Client: The site I care about features a tryptophan on a target helix, near a loop bearing phenylalanine and proline. The target is the chi subunit of DNA polymerase III from Alphaproteobacteria.

Target sequence: MNICRGVTVYHGAGKIAPTILELLTRRYQDGQRTHLFEPDEGRLQALDDYLWKAPKEGFLPHNLAPGDEADPIILSANEQHLLDHCRDALLLLGPIENLLERLQGEAILVFTQDDQSNRQYARELWRACEQSRLPKQYHQQDSQGSWIKAG

Starting binder: SEYEEALEELDEEYLEIKKVENPDEETVSQMEEMIKRINKIHQLFLEAISSHSSHRNAAAMRPEKEIFKRRLTRMTNFLAEQIREYQESQ

Backbone model:
């Protein structure tokens, strides 16, 4: 049985890290607890540093796993830890098998135009959502950098 | 250093404000001001790293950076949650 509340896809991000910062910041300001899965430890560390340094008017509160139960944003390469502690949403930078049956919350996928692996994963999730009648949304970034809902 | 002194003063206030149950409007206003001070302390830290711009100086500050990040994150998370709870109760 599926326990996921829905899937949102952001396809065609020109730059992953700035897109993640924008999404996480808006969700944090709305009181949402959004954790992040990045399976590559090197990219995870780079993203952690980016989120700390990049905001011009403050910083985005976050921790690397294991974190604290109160943390609004936890970053991890450990999928099971994130699945066990997800509160509102999980932002995925790589695939998790059987996600819709394992994630209690919302799933958010972000990937660049050329990321064929995550594009295929997003298609698989989209079809699974259709079959299970779960909410789904699809956004593409246009040439001006704006996100356009396309499905 | 300037950010260390500012953090020490803020931490003392943070420990006291954590003790307040059911913060009123005046206490919430103080929490909002503390978040502004945290943001200033963060900026001072970034400026201090920049003034020691060799890679050697940056590497020496990595352990301090991680401790600093956790302290600021913990304080900001607590204050923001208290402010949000107050706003939702109004």
């Amino acid at each position: 049985m599926n326990i996921c509340r829905g899937v949102t896809v952001y396809h065609g991000a020109g730059k992953i890290a700035p897109t993640i910062l924008e999404l996480l910041t808006r969700r944090y300001q709305d009181g949402q607890r959004t954790h992040l899965f990045e399976p590559d430890e090197g990219r995870l560390q780079a993203l952690d540093d980016y989120l700390w340094k990049a905001p011009k008017e403050g910083f985005l509160p976050h921790n690397l796993a294991p974190g604290d139960e109160a943390d609004p944003i936890i970053l991890s390469a450990n999928e099971q830890h994130l699945l066990d502690h997800c509160r509102d949403a999980l932002l995925l930078l790589g695939p998790i098998e059987n996600l819709l049956e394992r994630l209690q919350g919302e799933a958010i996928l972000v990937f660049t135009q050329d990321d064929q692996s995550n594009r295929q994963y997003a298609r698989e999730l989209w079809r699974a959502c259709e079959q299970s009648r779960l909410p789904k949304q699809y956004h593409q970034q246009d040439s001006q950098g704006s996100w356009i809902k396309a499905g | 250093s300037e950010y260390e002194e500012a953090l020490e003063e803020l931490d003392e206030e943070y420990l006291e404000i954590k003790k307040v149950e059911n913060p009123d409007e005046e206490t919430v206003s103080q929490m909002e001001e503390m978040i502004k001070r945290i943001n200033k302390i963060h900026q001072l830290f970034l400026e201090a790293i920049s003034s020691h711009s060799s890679h050697r100086n940056a590497a020496a500050m990595r352990p301090e950076k991680e401790i600093f990040k956790r302290r600021l994150t913990r304080m900001t998370n607590f204050l923001a949650e208290q402010i949000r709870e107050y706003q939702e109760s109004q």

Consultant: That is the target's Trp52, with Phe59 and Pro61 in the loop, and the binder's second and third helices face them. All structures and binding effects here come from prediction, not experiment. Each variant is compared with the template, the best binder so far.

Client: Binder Arg84 rests on target Gly31. Is arginine 84 to tryptophan likely to strengthen binding?

Consultant: No, it probably weakens it. The ring only grazes target Asp30, and may fit this polar edge less well than flexible arginine.

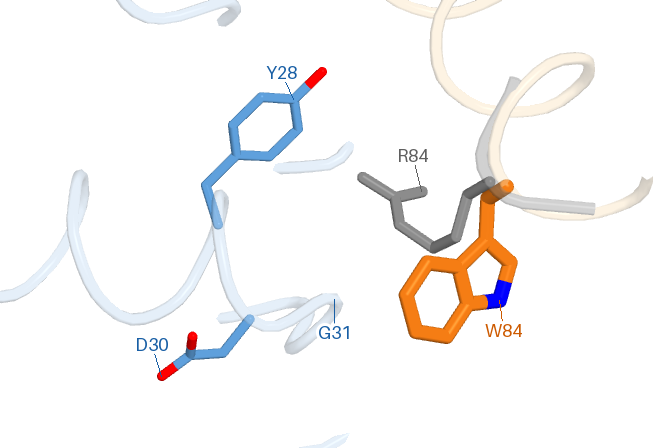
Arginine 84 to tryptophan near Asp30 and Gly31, with the old side chain gray, the new one orange and target residues blue. The close-ups each come from a single predicted structure, whose polar contacts are dashed; the text follows the consensus of the predictions, so the two can differ.

Client: Take histidine 42 to valine, threonine 73 to leucine and arginine 84 to valine. His42 lies against target Trp52 and Phe59, hydrogen-bonding to the Trp52 backbone; Thr73 touches target Pro61 and His62. Improvement or liability?

Consultant: A large predicted liability, with no reliable binding arrangement. Valine cannot make histidine's hydrogen bond, but any of the three could be responsible.

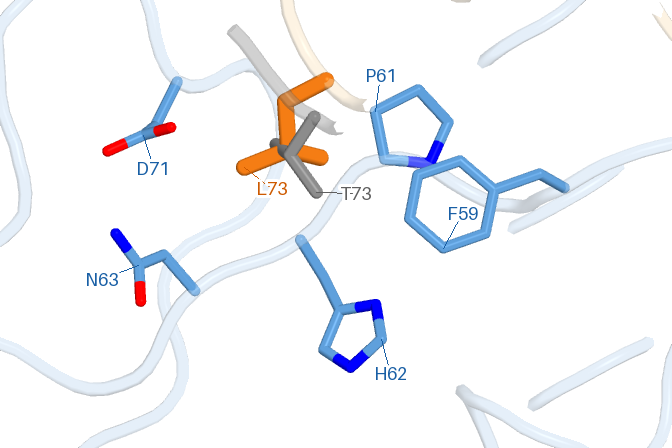
Threonine 73 to leucine near target Pro61 and His62.

Client: Binder Arg70 brushes target Asn63 and Leu64. True or false: arginine 70 to tyrosine leaves binding about equal?

Consultant: False; it is predicted to bind worse. Tyrosine hydrogen-bonds to target Asp68 and other polar contacts appear, but binder Ile38 leaves Phe59 and Thr73 leaves His62. The lost packing may outweigh the gains.

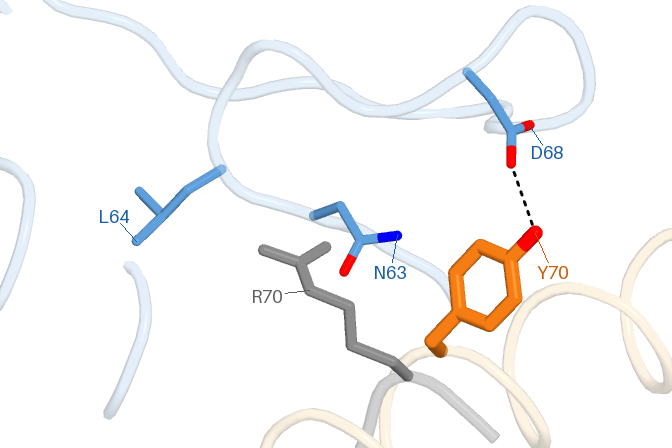
Arginine 70 to tyrosine near target Asn63, Leu64 and Asp68.

Client: Are phenylalanine 45 to tyrosine, arginine 70 to proline and threonine 76 to isoleucine together likely to help? Phe45 skims target Trp52, and Thr76 sits on target Pro61.

Consultant: No, they probably weaken binding greatly, and no credible complex emerges. Proline could disrupt the third helix, though it is not tested alone.

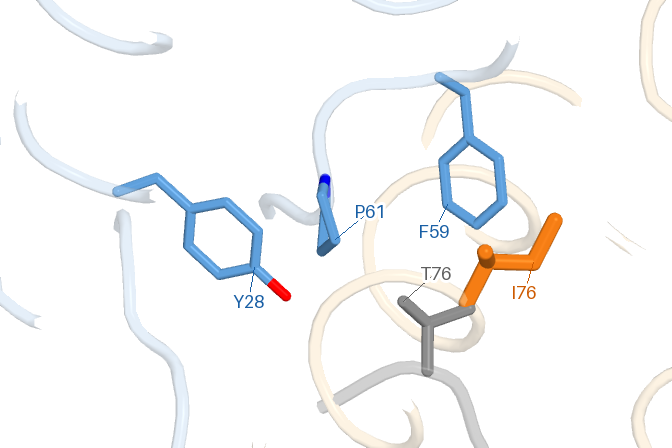
Threonine 76 to isoleucine, overlaid on the template's pose near target Phe59 and Pro61.

Client: Binder Leu72 leans on target Phe59. Does leucine 72 to valine help or hurt?

Consultant: Neither; it is predicted to be neutral, so the template stays. Valine touches both Trp52 and Phe59, suggesting that a smaller hydrophobic side chain suffices.

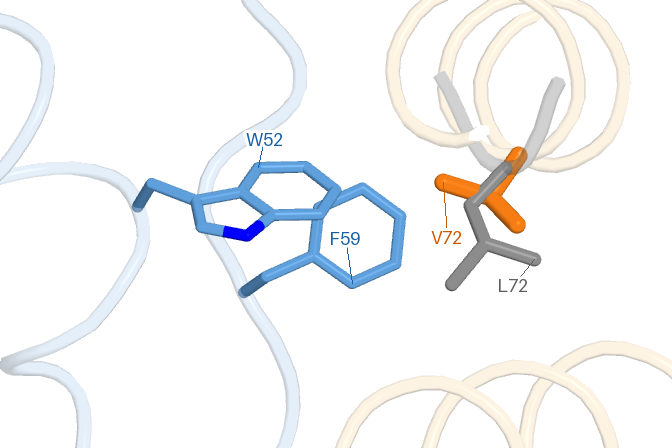
Leucine 72 to valine beside target Trp52 and Phe59.

Client: Consider phenylalanine 45 to glutamate, arginine 70 to glutamine and arginine 84 to asparagine, replacing contacts around target Trp52, Asn63 and Gly31. About equal to the template, true or false?

Consultant: False; predicted binding is far worse, without a dependable pose. All three make the binder more negative against a site rich in aspartates, which may contribute.

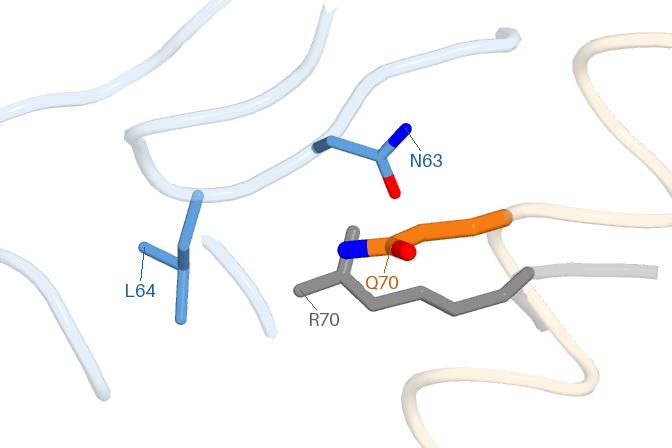
Arginine 70 to glutamine near target Asn63 and Leu64.

Client: Binder Lys69 forms a salt bridge with target Asp48 and lies against Trp52. Is lysine 69 to isoleucine likely to strengthen binding?

Consultant: No, it probably weakens it sharply; the binder finds no convincing placement. Lysine offers a hydrocarbon stem for the ring and a charged tip for the acid, and short, uncharged isoleucine presumably cannot do both jobs.

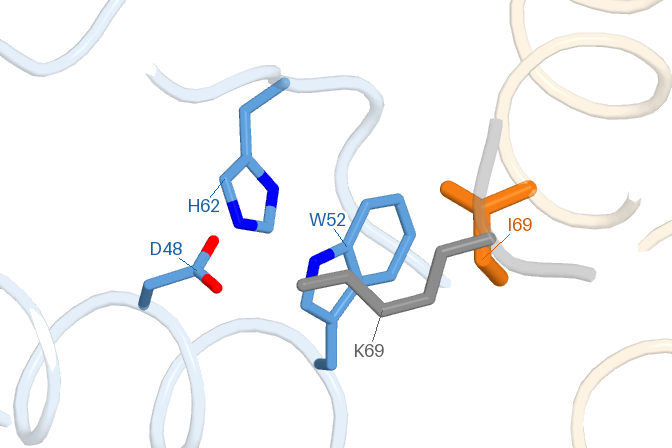
Lysine 69 to isoleucine near target Asp48 and Trp52.

Client: Next come isoleucine 38 to valine, threonine 76 to serine and glutamate 88 to arginine. Ile38 touches target Phe59, Thr76 touches Pro61, and Glu88 has no lasting partner. Improvement or liability?

Consultant: A large predicted improvement, and this becomes the template. Val38 keeps Phe59, Ser76 now meets it too, and binder Arg74 pairs with target Asp68. Arg88 stays unpartnered. Smaller side chains may let the helices settle around Phe59, and the added positive charge may help, but credit cannot be divided.

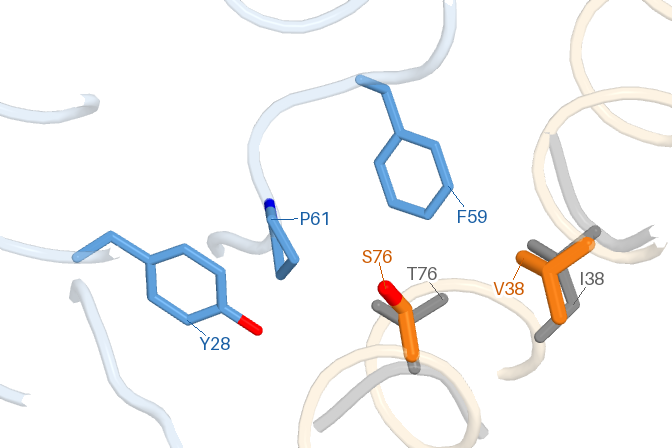
Threonine 76 to serine and isoleucine 38 to valine near target Phe59 and Pro61.

Client: Binder Asn77 now hydrogen-bonds to the target's Ala70 backbone and touches Pro72. True or false: asparagine 77 to threonine binds about equally?

Consultant: False; the prediction is worse. Threonine keeps Pro72 but loses the hydrogen bond with nothing in exchange, a plausible cause.

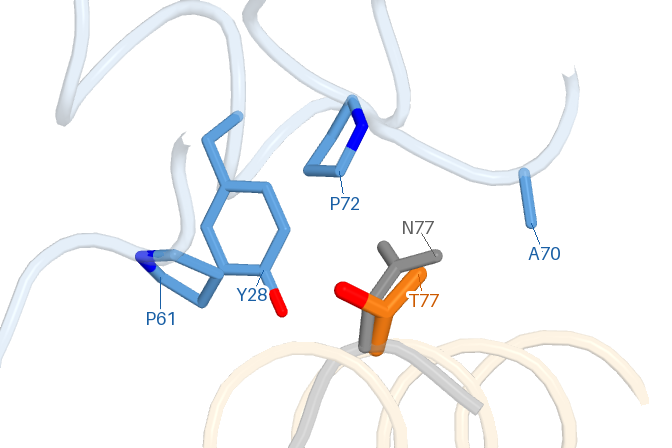
Asparagine 77 to threonine near target Ala70 and Pro72.

Client: In this template, Arg84 also hydrogen-bonds to the target's Tyr28 backbone. Is arginine 84 to phenylalanine likely to help?

Consultant: No, it probably weakens binding greatly. The ring still covers Gly31 but cannot donate that bond, and binder His42 loses one to target Gly58. As with tryptophan, a ring seems a poor substitute.

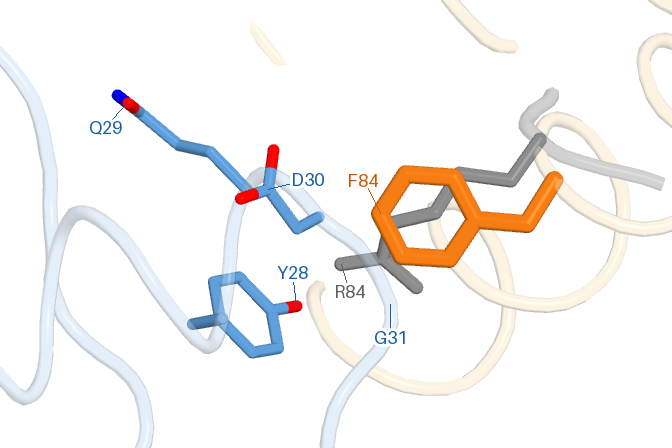
Arginine 84 to phenylalanine near target Tyr28 and Gly31.

Client: What about arginine 70 to alanine, asparagine 77 to isoleucine and arginine 84 to histidine? Arg70 only skirts the target loop, while the other two bond to its backbone at Ala70 and Tyr28. Gain or liability?

Consultant: A large predicted liability. Ile77 spreads over target Pro61, Ala70, Asp71 and Pro72, but the other new residues hold nothing steadily. Extra packing apparently cannot offset the lost hydrogen bonds and charges.

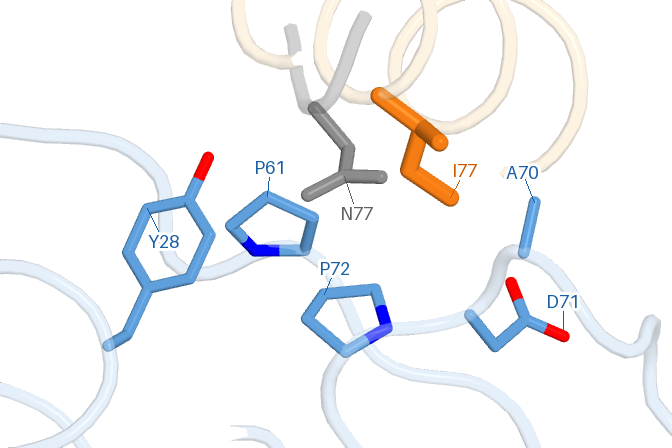
Asparagine 77 to isoleucine among target Pro61, Ala70, Asp71 and Pro72.

Client: Take histidine 42 to glutamate, glutamine 43 to glutamate and arginine 84 to lysine. His42 bonds to the target backbone at Trp52 and Gly58, Gln43 grazes target Lys56, and Arg84 holds Tyr28. Is it true that binding stays about equal?

Consultant: False; it is predicted to be far worse, with no trustworthy pose. Glutamate lacks histidine's ring and hydrogen-bond donor, though the companion mutations cloud the blame.

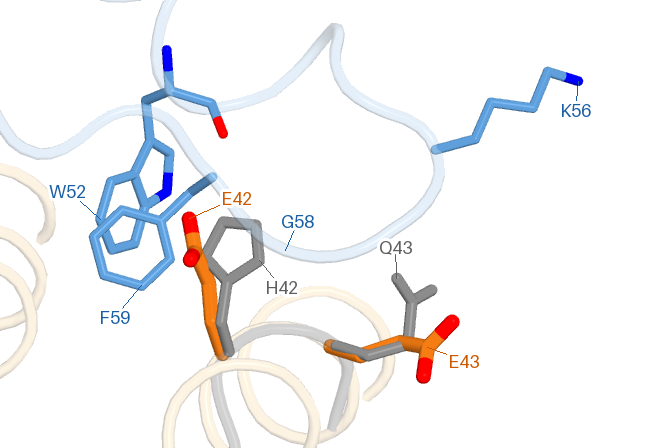
Histidine 42 and glutamine 43 to glutamate, overlaid on the template's pose near target Trp52, Lys56 and Phe59.

Client: Are arginine 56 to glycine, serine 76 to threonine and alanine 80 to isoleucine likely to strengthen binding? Arg56 has no regular partner, Ser76 meets target Phe59, and Ala80 brushes target Tyr28.

Consultant: No, they probably weaken it severely, leaving the placement uncertain. Glycine may loosen the helix, or the branched side chains may crowd the interface.

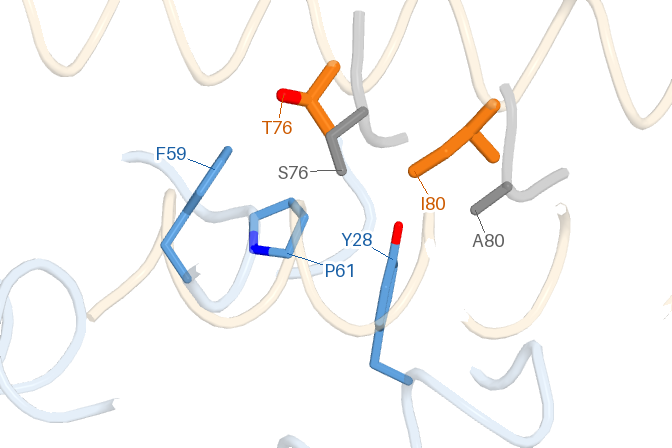
Serine 76 to threonine and alanine 80 to isoleucine, overlaid on the template's pose near target Tyr28 and Phe59.

Client: Binder Ile49 makes no consistent target contact. Does isoleucine 49 to glutamate help or hurt?

Consultant: It improves predicted binding and joins the template. Glutamate hydrogen-bonds to target Trp52, plausibly at the ring NH, which isoleucine cannot do. Binder Lys65 gains packing on Trp52, and Asn39 and Thr73 engage Phe59, although His42 loses its Gly58 bond.

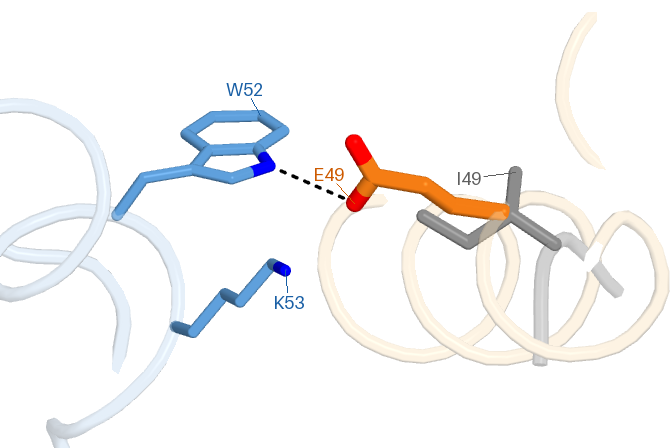
Isoleucine 49 to glutamate beside target Trp52 and Lys53.

Client: Asn77 still holds target Ala70 and Pro72. True or false: asparagine 77 to tyrosine binds about equally?

Consultant: True, as predicted, so asparagine stays. Tyrosine trades the hydrogen bond for packing on target Tyr28, Ala70, Asp71 and Pro72. Binder Arg70 gains loop contacts while some at Trp52 and Phe59 fade, so the changes may cancel.

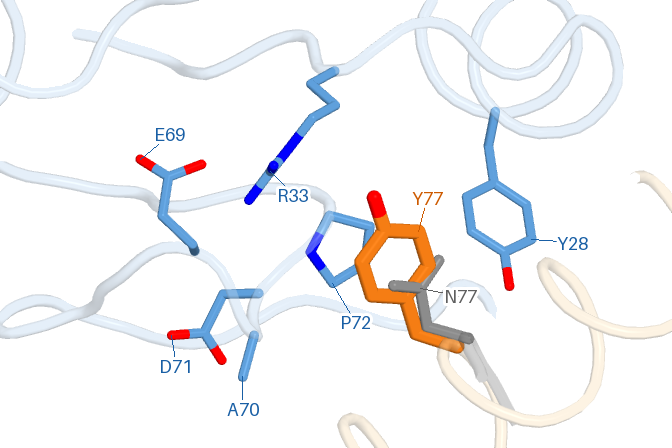
Asparagine 77 to tyrosine near target Tyr28, Asp71 and Pro72.

Client: Are arginine 62 to phenylalanine, serine 76 to arginine and asparagine 77 to isoleucine likely to help? Arg62 bonds to target Gln45 and Asp49; the others touch Phe59 and the Ala70 loop.

Consultant: No, they probably weaken binding. Arg76 and Ile77 both reach target Pro61, but binder Phe62 finds no partner and Lys65 also loses Asp49. Abandoning that acid is one possible cause.

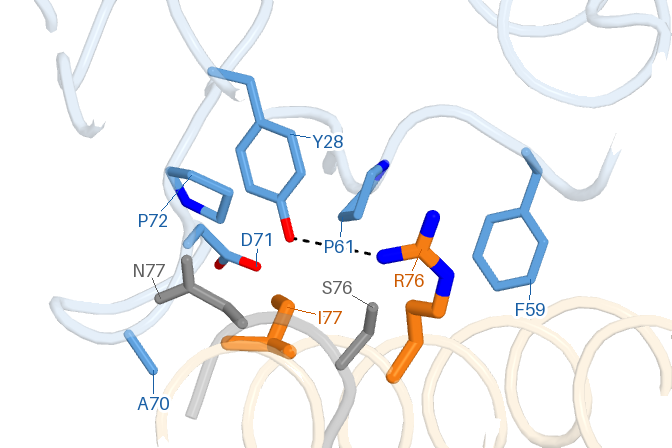
Asparagine 77 to isoleucine and serine 76 to arginine near target Phe59, Pro61 and Pro72.

Client: Consider threonine 73 to isoleucine, asparagine 77 to valine and glutamate 81 to aspartate. Thr73 touches target Phe59 and Pro61 and bonds to the His62 backbone, Asn77 bonds to Ala70, and Glu81 pairs with target Arg33. Improvement or liability?

Consultant: Neither; the prediction is neutral and the template stays. Those polar links go, as does binder Arg74's salt bridge. Ile73 and Val77 both rest on Pro61, and binder Lys69 bonds to His62, which may compensate.

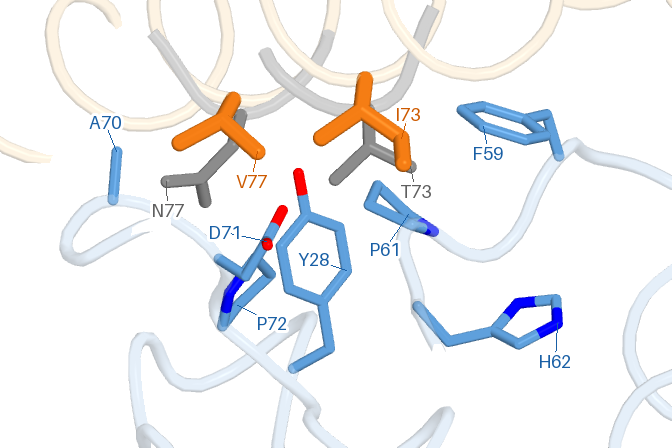
Threonine 73 to isoleucine and asparagine 77 to valine near target Phe59, Pro61 and Pro72.

Client: Which design comes out best?

Consultant: The one carrying Val38, Glu49, Ser76 and Arg88, predicted to bind far better than the start, with a confidently modelled interface.

Final binder: SEYEEALEELDEEYLEIKKVENPDEETVSQMEEMIKRVNKIHQLFLEAESSHSSHRNAAAMRPEKEIFKRRLTRMSNFLAEQIREYQRSQ

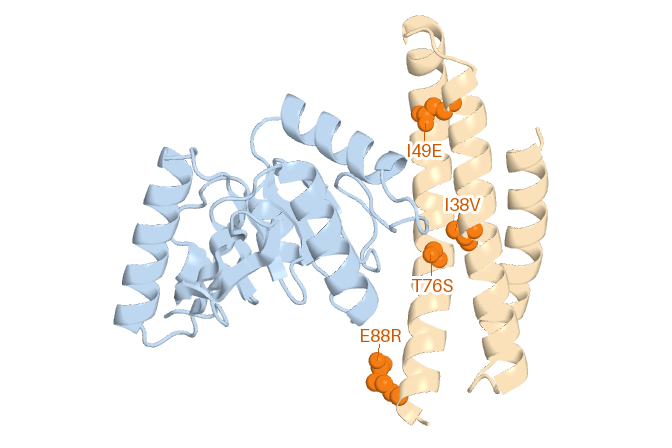
The final complex, target pale blue and binder pale orange, with changed side chains as orange spheres.

Client: What does this target want?

Consultant: The predictions favor enclosing its Trp52 and Phe59 with binder His42, Phe45, Leu46, Phe68 and leucine or valine at 72, plus Glu49 as a hydrogen-bond acceptor. They favor long, positive side chains at 62, 65 and especially 69, facing target Asp48 and Asp49, and arginine at 84 for the Tyr28 backbone. Small residues at 38 and 76 look suitable, though they are supported only as part of a group. Positions 73 and 77 can trade hydrogen bonds for packing in some variants, without predicted gain. Avoid rings at 84, isoleucine at 69, and lone swaps to tyrosine at 70 or threonine at 77.